# Side-chain changes in a minibinder against a YdhG-like domain-containing protein

The starting design is a helical minibinder of 67 residues that lays its second helix across the strands of its target, a YdhG-like domain-containing protein. All structures and shifts in binding described here are computed predictions, unconfirmed by measurement.

Target sequence: MKPTAGDVDEFLAKTSPEQRRRDAETMTAILREITGREPVLWGSIVGFGACHYRYPTGTEGDSPILAFAARKKATTVYLLDGIDAHTGDLATLGPHQTGRGCLYLGDVDATDRAVLRSLLAESYRRVVDNAVPGAEITVTD

Starting design: FKMDDKEFEKFHKSIVKKYGIPSSVAAMIFESLEFKDYMDKNGYTVKDMPKEFVKFAKSQGIKLKEN

Here is the predicted structure of the unmutated complex.
């Protein structure tokens, strides 16, 4: 999985419906602040930073450090360090659902913004510090 | 190409267990337009998913090794 060419501002401007676009703009602002990086497209995924992961099996590849996608039903937030690492913040975040390795937000504005920022900042630090259990992670951008 | 939530969850769990791929990366691939187009363009269905997911992931530069 690799970064793709494309204008992120143009991509976000085409996001629909309005709820998905507003949430995408909010997530972009939050993640730019947390990561200090500009957004980059990975197909339809808006990524911040880049890293290489390697697991004991020899499975390896590239990933954004943090990412989100505007999906039909929700804003999907991808967490390379997994969901189980965030049980405390998830309990006070506000309305959400979870999947394997991702957080689904129907309305970013309905979340506790300080909790959301804390969750994302913790995930960022864990990835960049190579502190995801069972993985060897190297920051590449 | 469509997969219901229950089939998706079952497959997602199995691929993560088999290869150790990060759950988030597997979700990114499954939900990508590129993967959906790959499956549609070739007439693949849910039956083909285990084999074709692995092939597609490798084509995206992921090295997959079994547990």
């Amino acid at each position: 999985m690799k970064p793709t060419a494309g204008d992120v501002d143009e991509f976000l401007a085409k996001t629909s419906p309005e709820q998905r676009r507003r949430d995408a703009e909010t997530m972009t602002a939050i993640l730019r602040e947390i990561t200090g990086r500009e957004p980059v497209l990975w197909g339809s995924i808006v990524g911040f930073g880049a890293c290489h992961y390697r697991y004991p099996t020899g499975t390896e590849g590239d990933s954004p450090i943090l990412a989100f996608a505007a999906r039909k039903k929700a804003t999907t937030v991808y967490l390379l360090d997994g969901i189980d690492a965030h049980t405390g913040d998830l309990a006070t975040l506000g309305p959400h659902q979870t999947g394997r390795g991702c957080l689904y937000l129907g309305d970013v504005d309905a979340t506790d913004r300080a909790v959301l920022r804390s969750l994302l900042a913790e995930s960022y630090r864990r990835v960049v510090d190579n502190a995801v259990p069972g993985a060897e992670i190297t920051v590449t951008d | 190409f469509k997969m219901d939530d229950k089939e998706f969850e079952k497959f997602h769990k199995s691929i993560v267990k088999k290869y150790g791929i990060p759950s988030s990366v597997a979700a990114m691939i499954f939900e990508s337009l590129e993967f959906k187009d790959y499956m549609d363009k070739n007439g693949y269905t849910v039956k083909d998913m285990p084999k074709e997911f692995v092939k597609f992931a490798k084509s995206q530069g992921i090295k997959l090794k079994e547990n």

At the centre, binder residues S24, A27, M28 and E31 gather around target Y78, while binder P22 and V25 rest against target Y53. On one flank, helix 1 meets target R100. On the other, the binder's C-terminal tail runs along target residues T57 to E60.

Each variant is built from, and compared with, the best design so far, called the reference. The starting design is the first reference, and every change is made in the binder.

## Helices 1 and 2 against the target's strands

The first variant combines Y19→W, S24→E and E34→A. In the reference, Y19 in helix 1 has backbone hydrogen bonds with target T57 and T59, S24 sits against target Y78 and G101, and E34 in helix 3 grazes target G43 and S44. The variant is expected to be a much weaker binder. It cannot be placed on the target with confidence, so there are no reliable contacts to explain the loss.

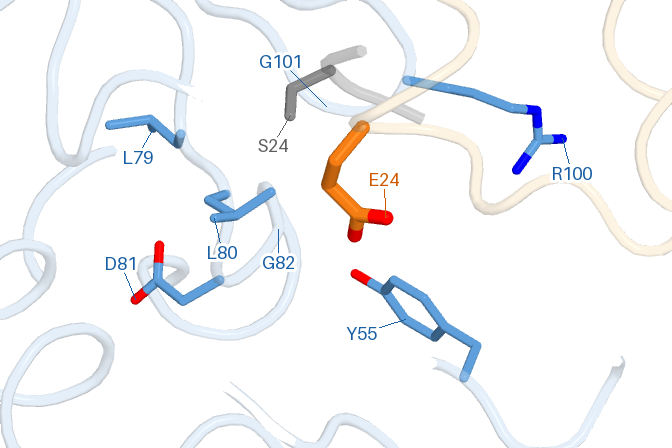
The S24→E change, with the old side chain in gray, the new one in orange, and target residues including L80, R100 and G101 in blue. Only one of the repeated predictions is pictured each time, with dashes for its possible hydrogen bonds; the text counts only contacts that most of the models share.

H12→F and Y19→L both alter helix 1, where H12 leans on target R100 and Y19 bonds with target T57 and T59. Again, a much weaker binder is predicted. F12 still meets the arginine, but binder E9 and K13 no longer pack against it, and binder F8 and E31 engage it instead. L19 keeps only the bond to target T59. Either the rearrangement around the arginine or the missing bond could be responsible.

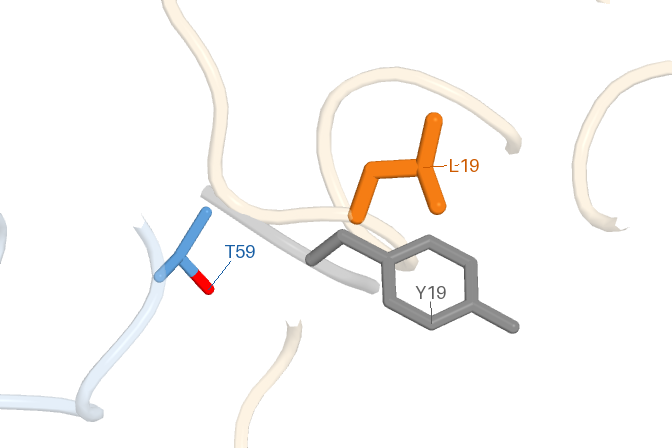
The Y19→L change beside target T59.

The next variant carries P22→L, A27→I and G61→E. P22, just before helix 2, nestles among target Y53, Y55 and L80. A27 lies on target Y78, and G61 in the tail brushes target E60. This design is expected to bind more weakly. L22 keeps the proline's partners, I27 adds target C102, and E61 forms a salt bridge with target K2. However, binder S24 leaves target Y78 and binder Y19 loses its bond to target T57, suggesting that the added bulk displaces existing contacts.

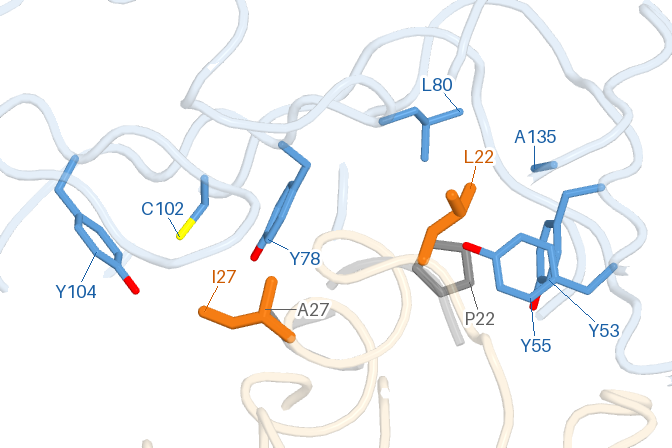
The P22→L and A27→I changes among target Y53, Y55, Y78, L80 and C102.

E31→Q is made alone at the end of helix 2, where E31 has a hydrogen bond to target Y78 and a backbone hydrogen bond with target R71. The result is expected to be a stronger binder and becomes the reference. Q31 keeps both bonds and adds one to target Y104. A neutral amide can donate as well as accept hydrogen bonds and is less costly to bury than a carboxylate, which probably suits this site between two tyrosines.

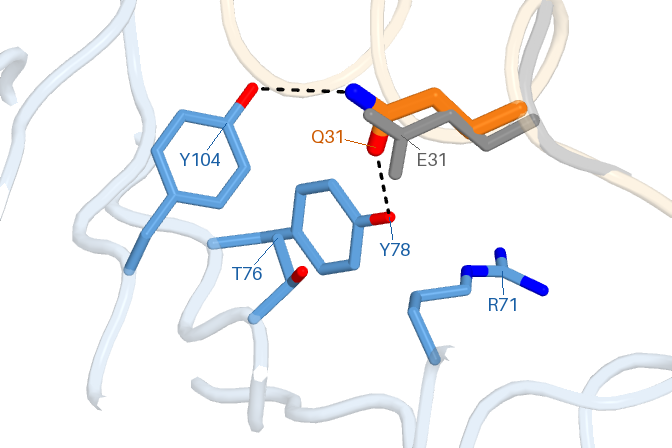
The E31→Q change with target R71, T76, Y78 and Y104.

S24→E, A27→I and L64→D replace two small residues on target Y78 and a tail leucine that skims target T59. The prediction is for a weaker binder. E24 trades target Y78 and G101 for L80 and G82, while I27 takes up the glycine contact and D64 stays peripheral. Binder E9 and K13 also stop packing against target R100. Larger side chains may seat helix 2 less well, although the changes are not tested separately.

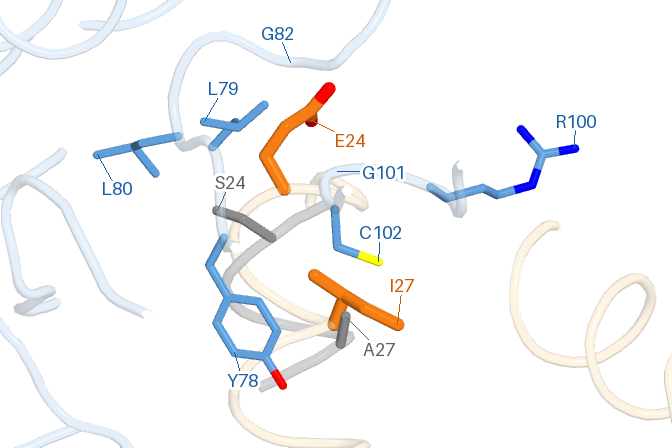
The S24→E and A27→I changes near target Y78, L80, G82 and G101.

F11→H, H12→Q and I21→L fall in helix 1 and the loop after it. F11 has no steady partner on the target, H12 rests on target R100, and I21 only grazes target Y53 and T59. Together they are expected to give a stronger binder, and all three are carried forward. Q12 adds a hydrogen bond to the backbone of target R100, L21 settles against target Y53, and H11 stays off the interface. Either new contact may account for the gain, which comes despite the loss of the salt bridge between binder E9 and target R100.

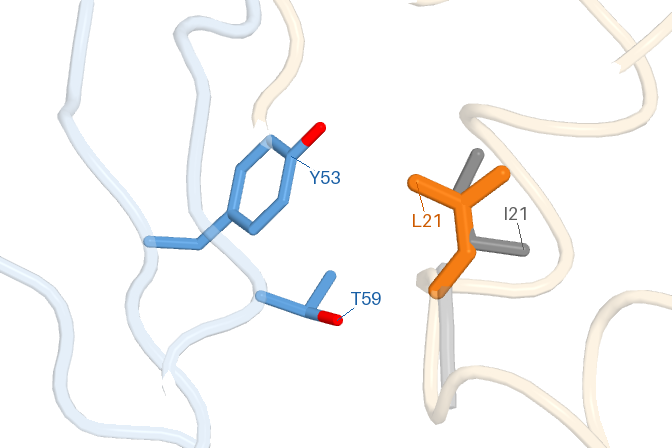
The I21→L change next to target Y53 and T59.

## Helix 2 and its surroundings

Q31→E restores the original glutamate, alongside L33→V in helix 3. Q31 bonds with target R71, Y78 and Y104, whereas L33 lightly touches target S44. This pair is predicted to make a weaker binder. E31 gains a salt bridge to target R71 but lacks the bond to target Y104, and V33 has no steady contact. Given the earlier single change at position 31, losing the amide is the likely cause.

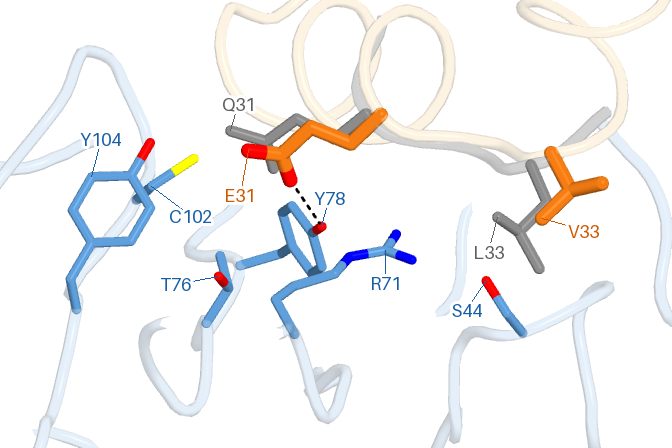
The Q31→E and L33→V changes with target S44, R71, Y78 and Y104.

Another variant joins F8→V, V25→W and I62→N. V25 in helix 2 lies against target Y53. The other two make only glancing contacts, F8 with target Y104 and I62 with target M1, Y53 and E60. A much weaker binder is expected. V8 has no steady contact, while W25, N62 and binder I29 all engage target M1, which loses its backbone pairing with binder Q60. The tryptophan may crowd the target's N terminus, and giving up the phenylalanine and isoleucine may also loosen the binder's fold.

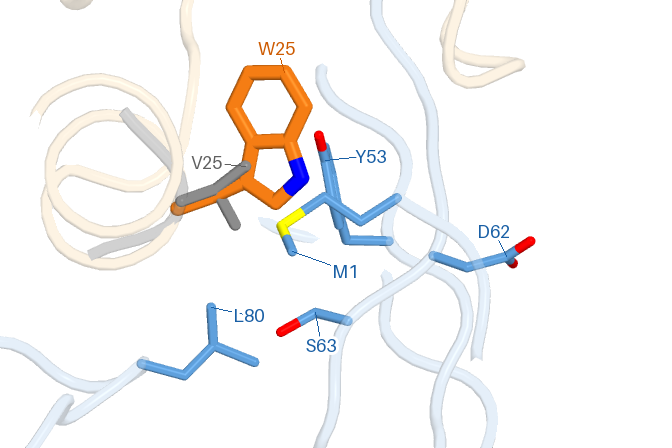
The V25→W change near target M1, Y53 and L80.

Q31→E is next combined with S32→E and K65→Q. Q31 links target Y78 and Y104, the adjacent loop residue S32 brushes target R71, and K65 in the tail lies along target T57 and G58 with a backbone bond to T59. The variant is expected to bind much more weakly. The whole binder shifts, Q12 parts from target R100, and Q65 lacks the backbone bond. E31 bonds to target Y104, while E32 takes over contacts with target R71 and Y78. Two neighbouring carboxylates may be hard to accommodate in the original position.

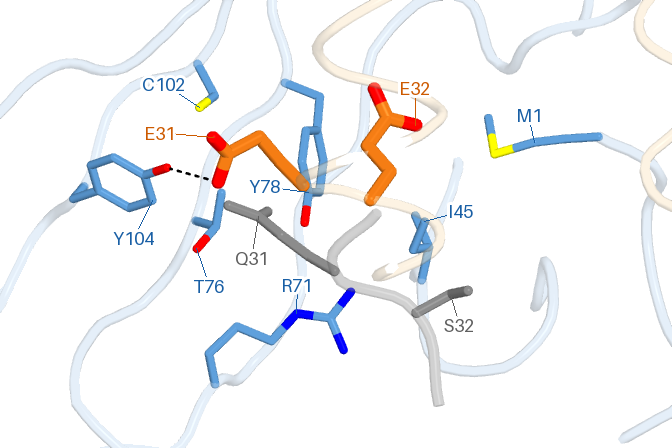
The Q31→E and S32→E changes with target R71, Y78, C102 and Y104.

S23→A removes a hydroxyl at the start of helix 2, where the serine touches target R100. Predicted binding is essentially unchanged, and the reference keeps its serine. A23 makes the same contact, and binder I29 picks up target M1. The hydroxyl therefore seems to contribute little.

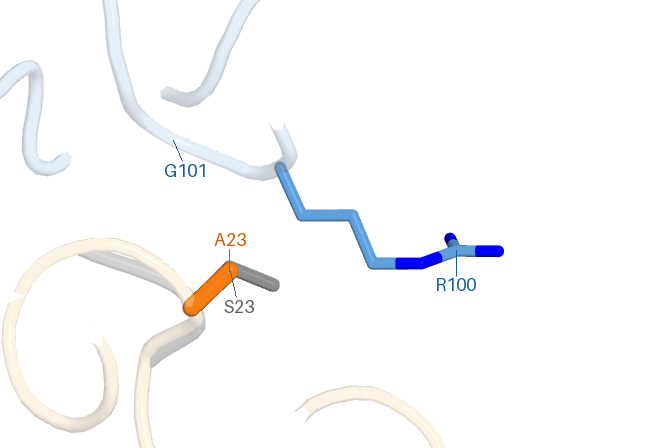
The S23→A change beside target R100 and G101.

F30→L in helix 2 and M49→I in helix 4 exchange hydrophobic residues that have no steady contact with the target. This variant is expected to be a stronger binder, and it becomes the reference. Neither new residue engages the target, and binder L21 no longer packs against target Y53, so the contacts do not explain the gain. Better packing within the binder is one possibility.

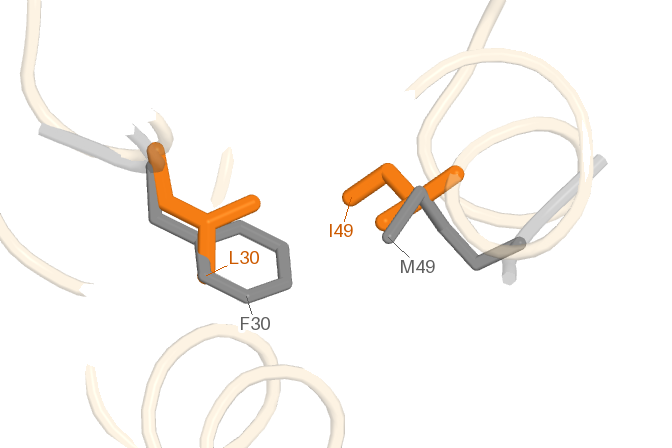
The F30→L and M49→I changes, with no target residue close enough to be drawn.

S24→T and Q31→R act at opposite ends of helix 2, where S24 meets target Y78 and G101 and Q31 bonds with target R71, Y78 and Y104. The expected result is a weaker binder. T24 adds contacts with target L79 and L80, including a hydrogen bond to the backbone of L79, but binder P22 loses target L80. R31 gives up both tyrosine bonds and brings a positive charge close to target R71, which plausibly outweighs anything the threonine offers.

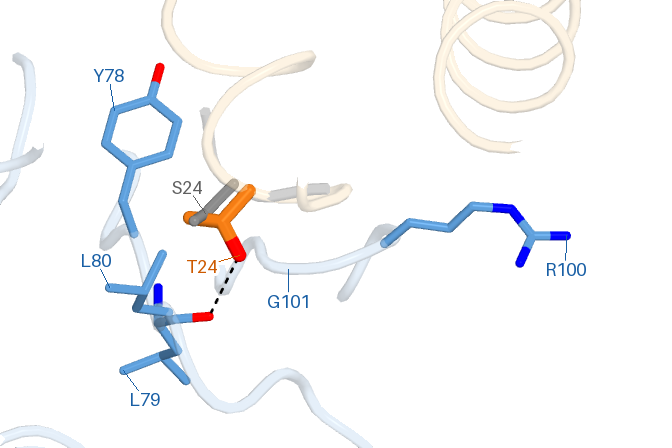
The S24→T change among target Y78, L79, L80 and G101.

## Around target R100 and the tyrosine surface

K13→Y replaces a helix 1 lysine that lies against target R100, placing two positive charges close together. The variant is predicted to bind about as well as the reference and is not adopted. Y13 keeps the contact without the like charge, which suggests that the repulsion costs little, perhaps because water screens it.

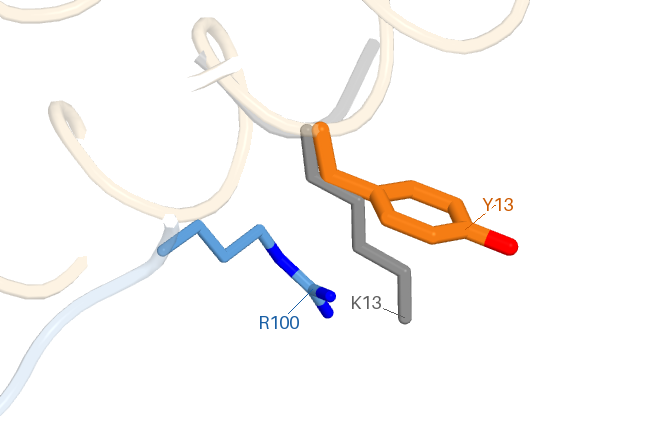
The K13→Y change beside target R100.

Q12→M, P22→E and L64→I span the interface. Q12 bonds to the backbone of target R100, P22 sits among target Y53, Y55 and L80, and L64 skims target T59. This combination is expected to be a much weaker binder. M12 touches the arginine without the hydrogen bond, and E22 retains only target Y55. I64 remains marginal, while binder K65 and N67 come away from target T57. A charge on the largely hydrophobic patch is a likely liability, but the losses at helix 1 and the tail may matter too.

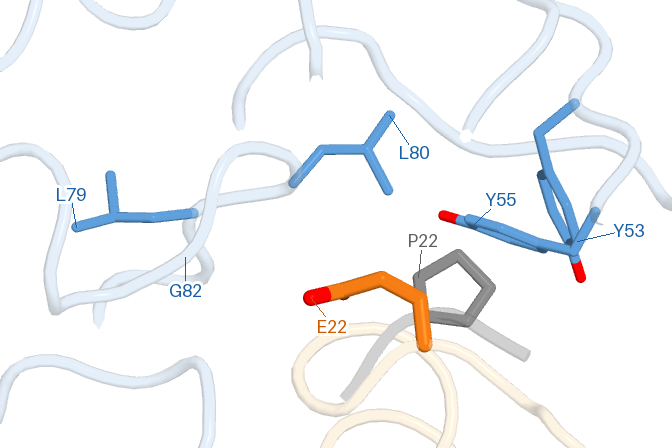
The P22→E change near target Y53, Y55 and L80.

K13→F puts a purely nonpolar ring in place of the lysine beside target R100. No appreciable difference in binding is expected, so K13 stays. F13 rests against the arginine as the tyrosine does, and the position appears to tolerate either a lysine or an aromatic ring.

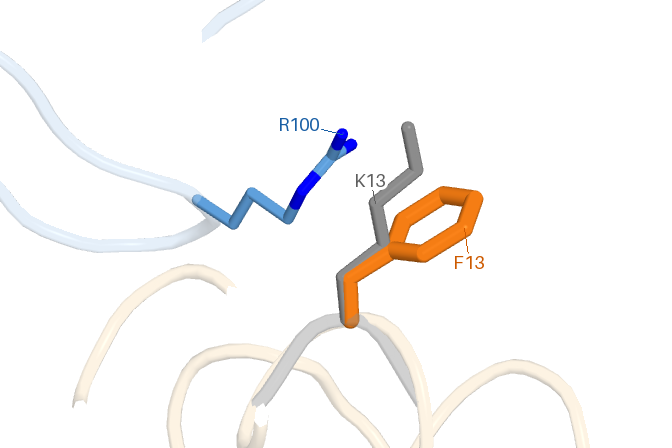
The K13→F change beside target R100.

A27→R, made alone, replaces the methyl group that helix 2 presents to target Y78. The prediction is for a much weaker binder. R27 reaches target C102 and forms hydrogen bonds with target Y104 and the backbone of target R100. Meanwhile, binder Q31 loses its bonds with target R71 and Y104, and binder S24 leaves target Y78. The long, charged side chain apparently makes its contacts at the expense of more valuable ones on either side.

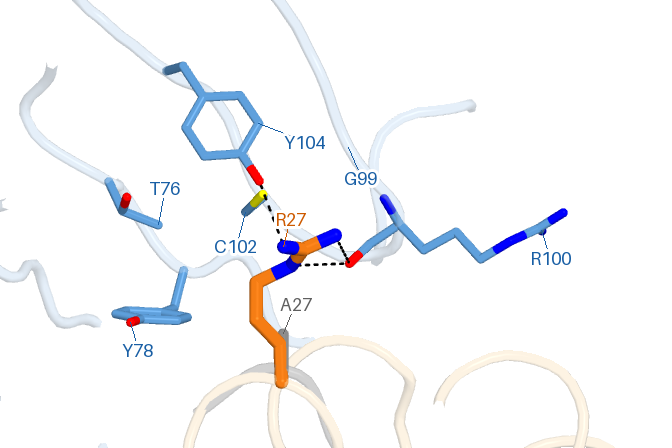
The A27→R change among target Y78, R100, C102 and Y104.

Q12→Y, S24→Y and E66→K replace the glutamine bonded to target R100, the serine on target Y78 and G101, and a tail residue that grazes target T57. This design is also expected to bind much more weakly. Y12 lacks the backbone bond, and K66 stays peripheral. Y24 bonds to target S63 and spreads over target Y78, L79 and L80, but leaves the glycine. Binder K13 and S23 lose target R100. New salt bridges, from binder E9 to target R100 and from binder K63 to target E60, seem unable to make up for these losses.

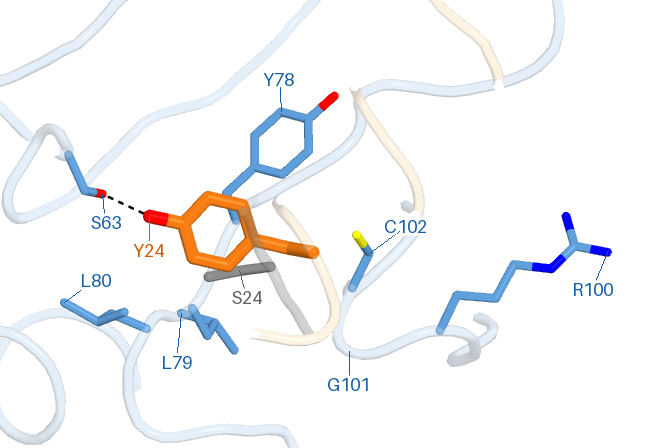
The S24→Y change with target S63, Y78, L79, L80 and G101.

## The interface as a whole

The best design carries F11→H, H12→Q, I21→L, F30→L, E31→Q and M49→I. It is expected to be a much stronger binder than the starting design, and its interface is predicted with confidence.

Final design: FKMDDKEFEKHQKSIVKKYGLPSSVAAMILQSLEFKDYMDKNGYTVKDIPKEFVKFAKSQGIKLKEN

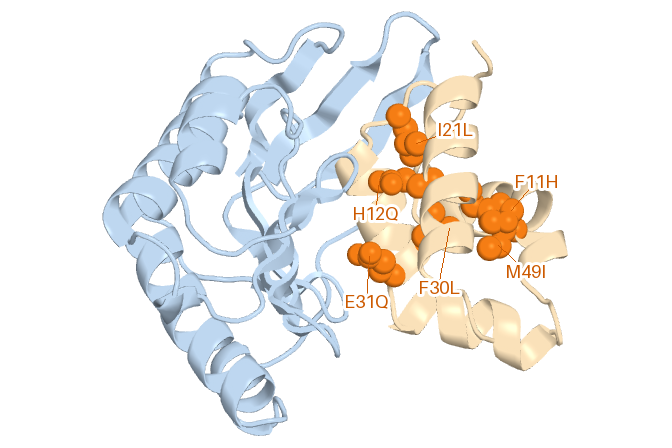
The final complex, with the target in pale blue, the binder in pale orange, and side chains that differ from the start as orange spheres.

The predictions favor a binder whose helix 2 lies close against target Y78, with small residues at positions 24 and 27 and a neutral amide at 31 that bonds to target Y78 and Y104. Single changes support the choices at 27 and 31, whereas the case for S24 rests on combined changes. Binder P22, V25 and M28 supply the nonpolar contacts, although M28 is never varied.

On the flanks, the favored design has a glutamine at 12 that reaches the backbone of target R100, and it preserves the backbone hydrogen bonds of binder Y19, Q60, K63 and K65. Binder position 13 accepts aromatic rings and position 23 accepts alanine, without predicted benefit. Hydrophobic residues away from the interface, such as those at 30 and 49, are also worth varying.

The predictions argue against a charge at 31 and an arginine at 27 and, less directly, against a charge at 22 or added bulk at 24, 25 and 27. Against this target, extra contacts and salt bridges are not favored when they displace the close fit around its Y78.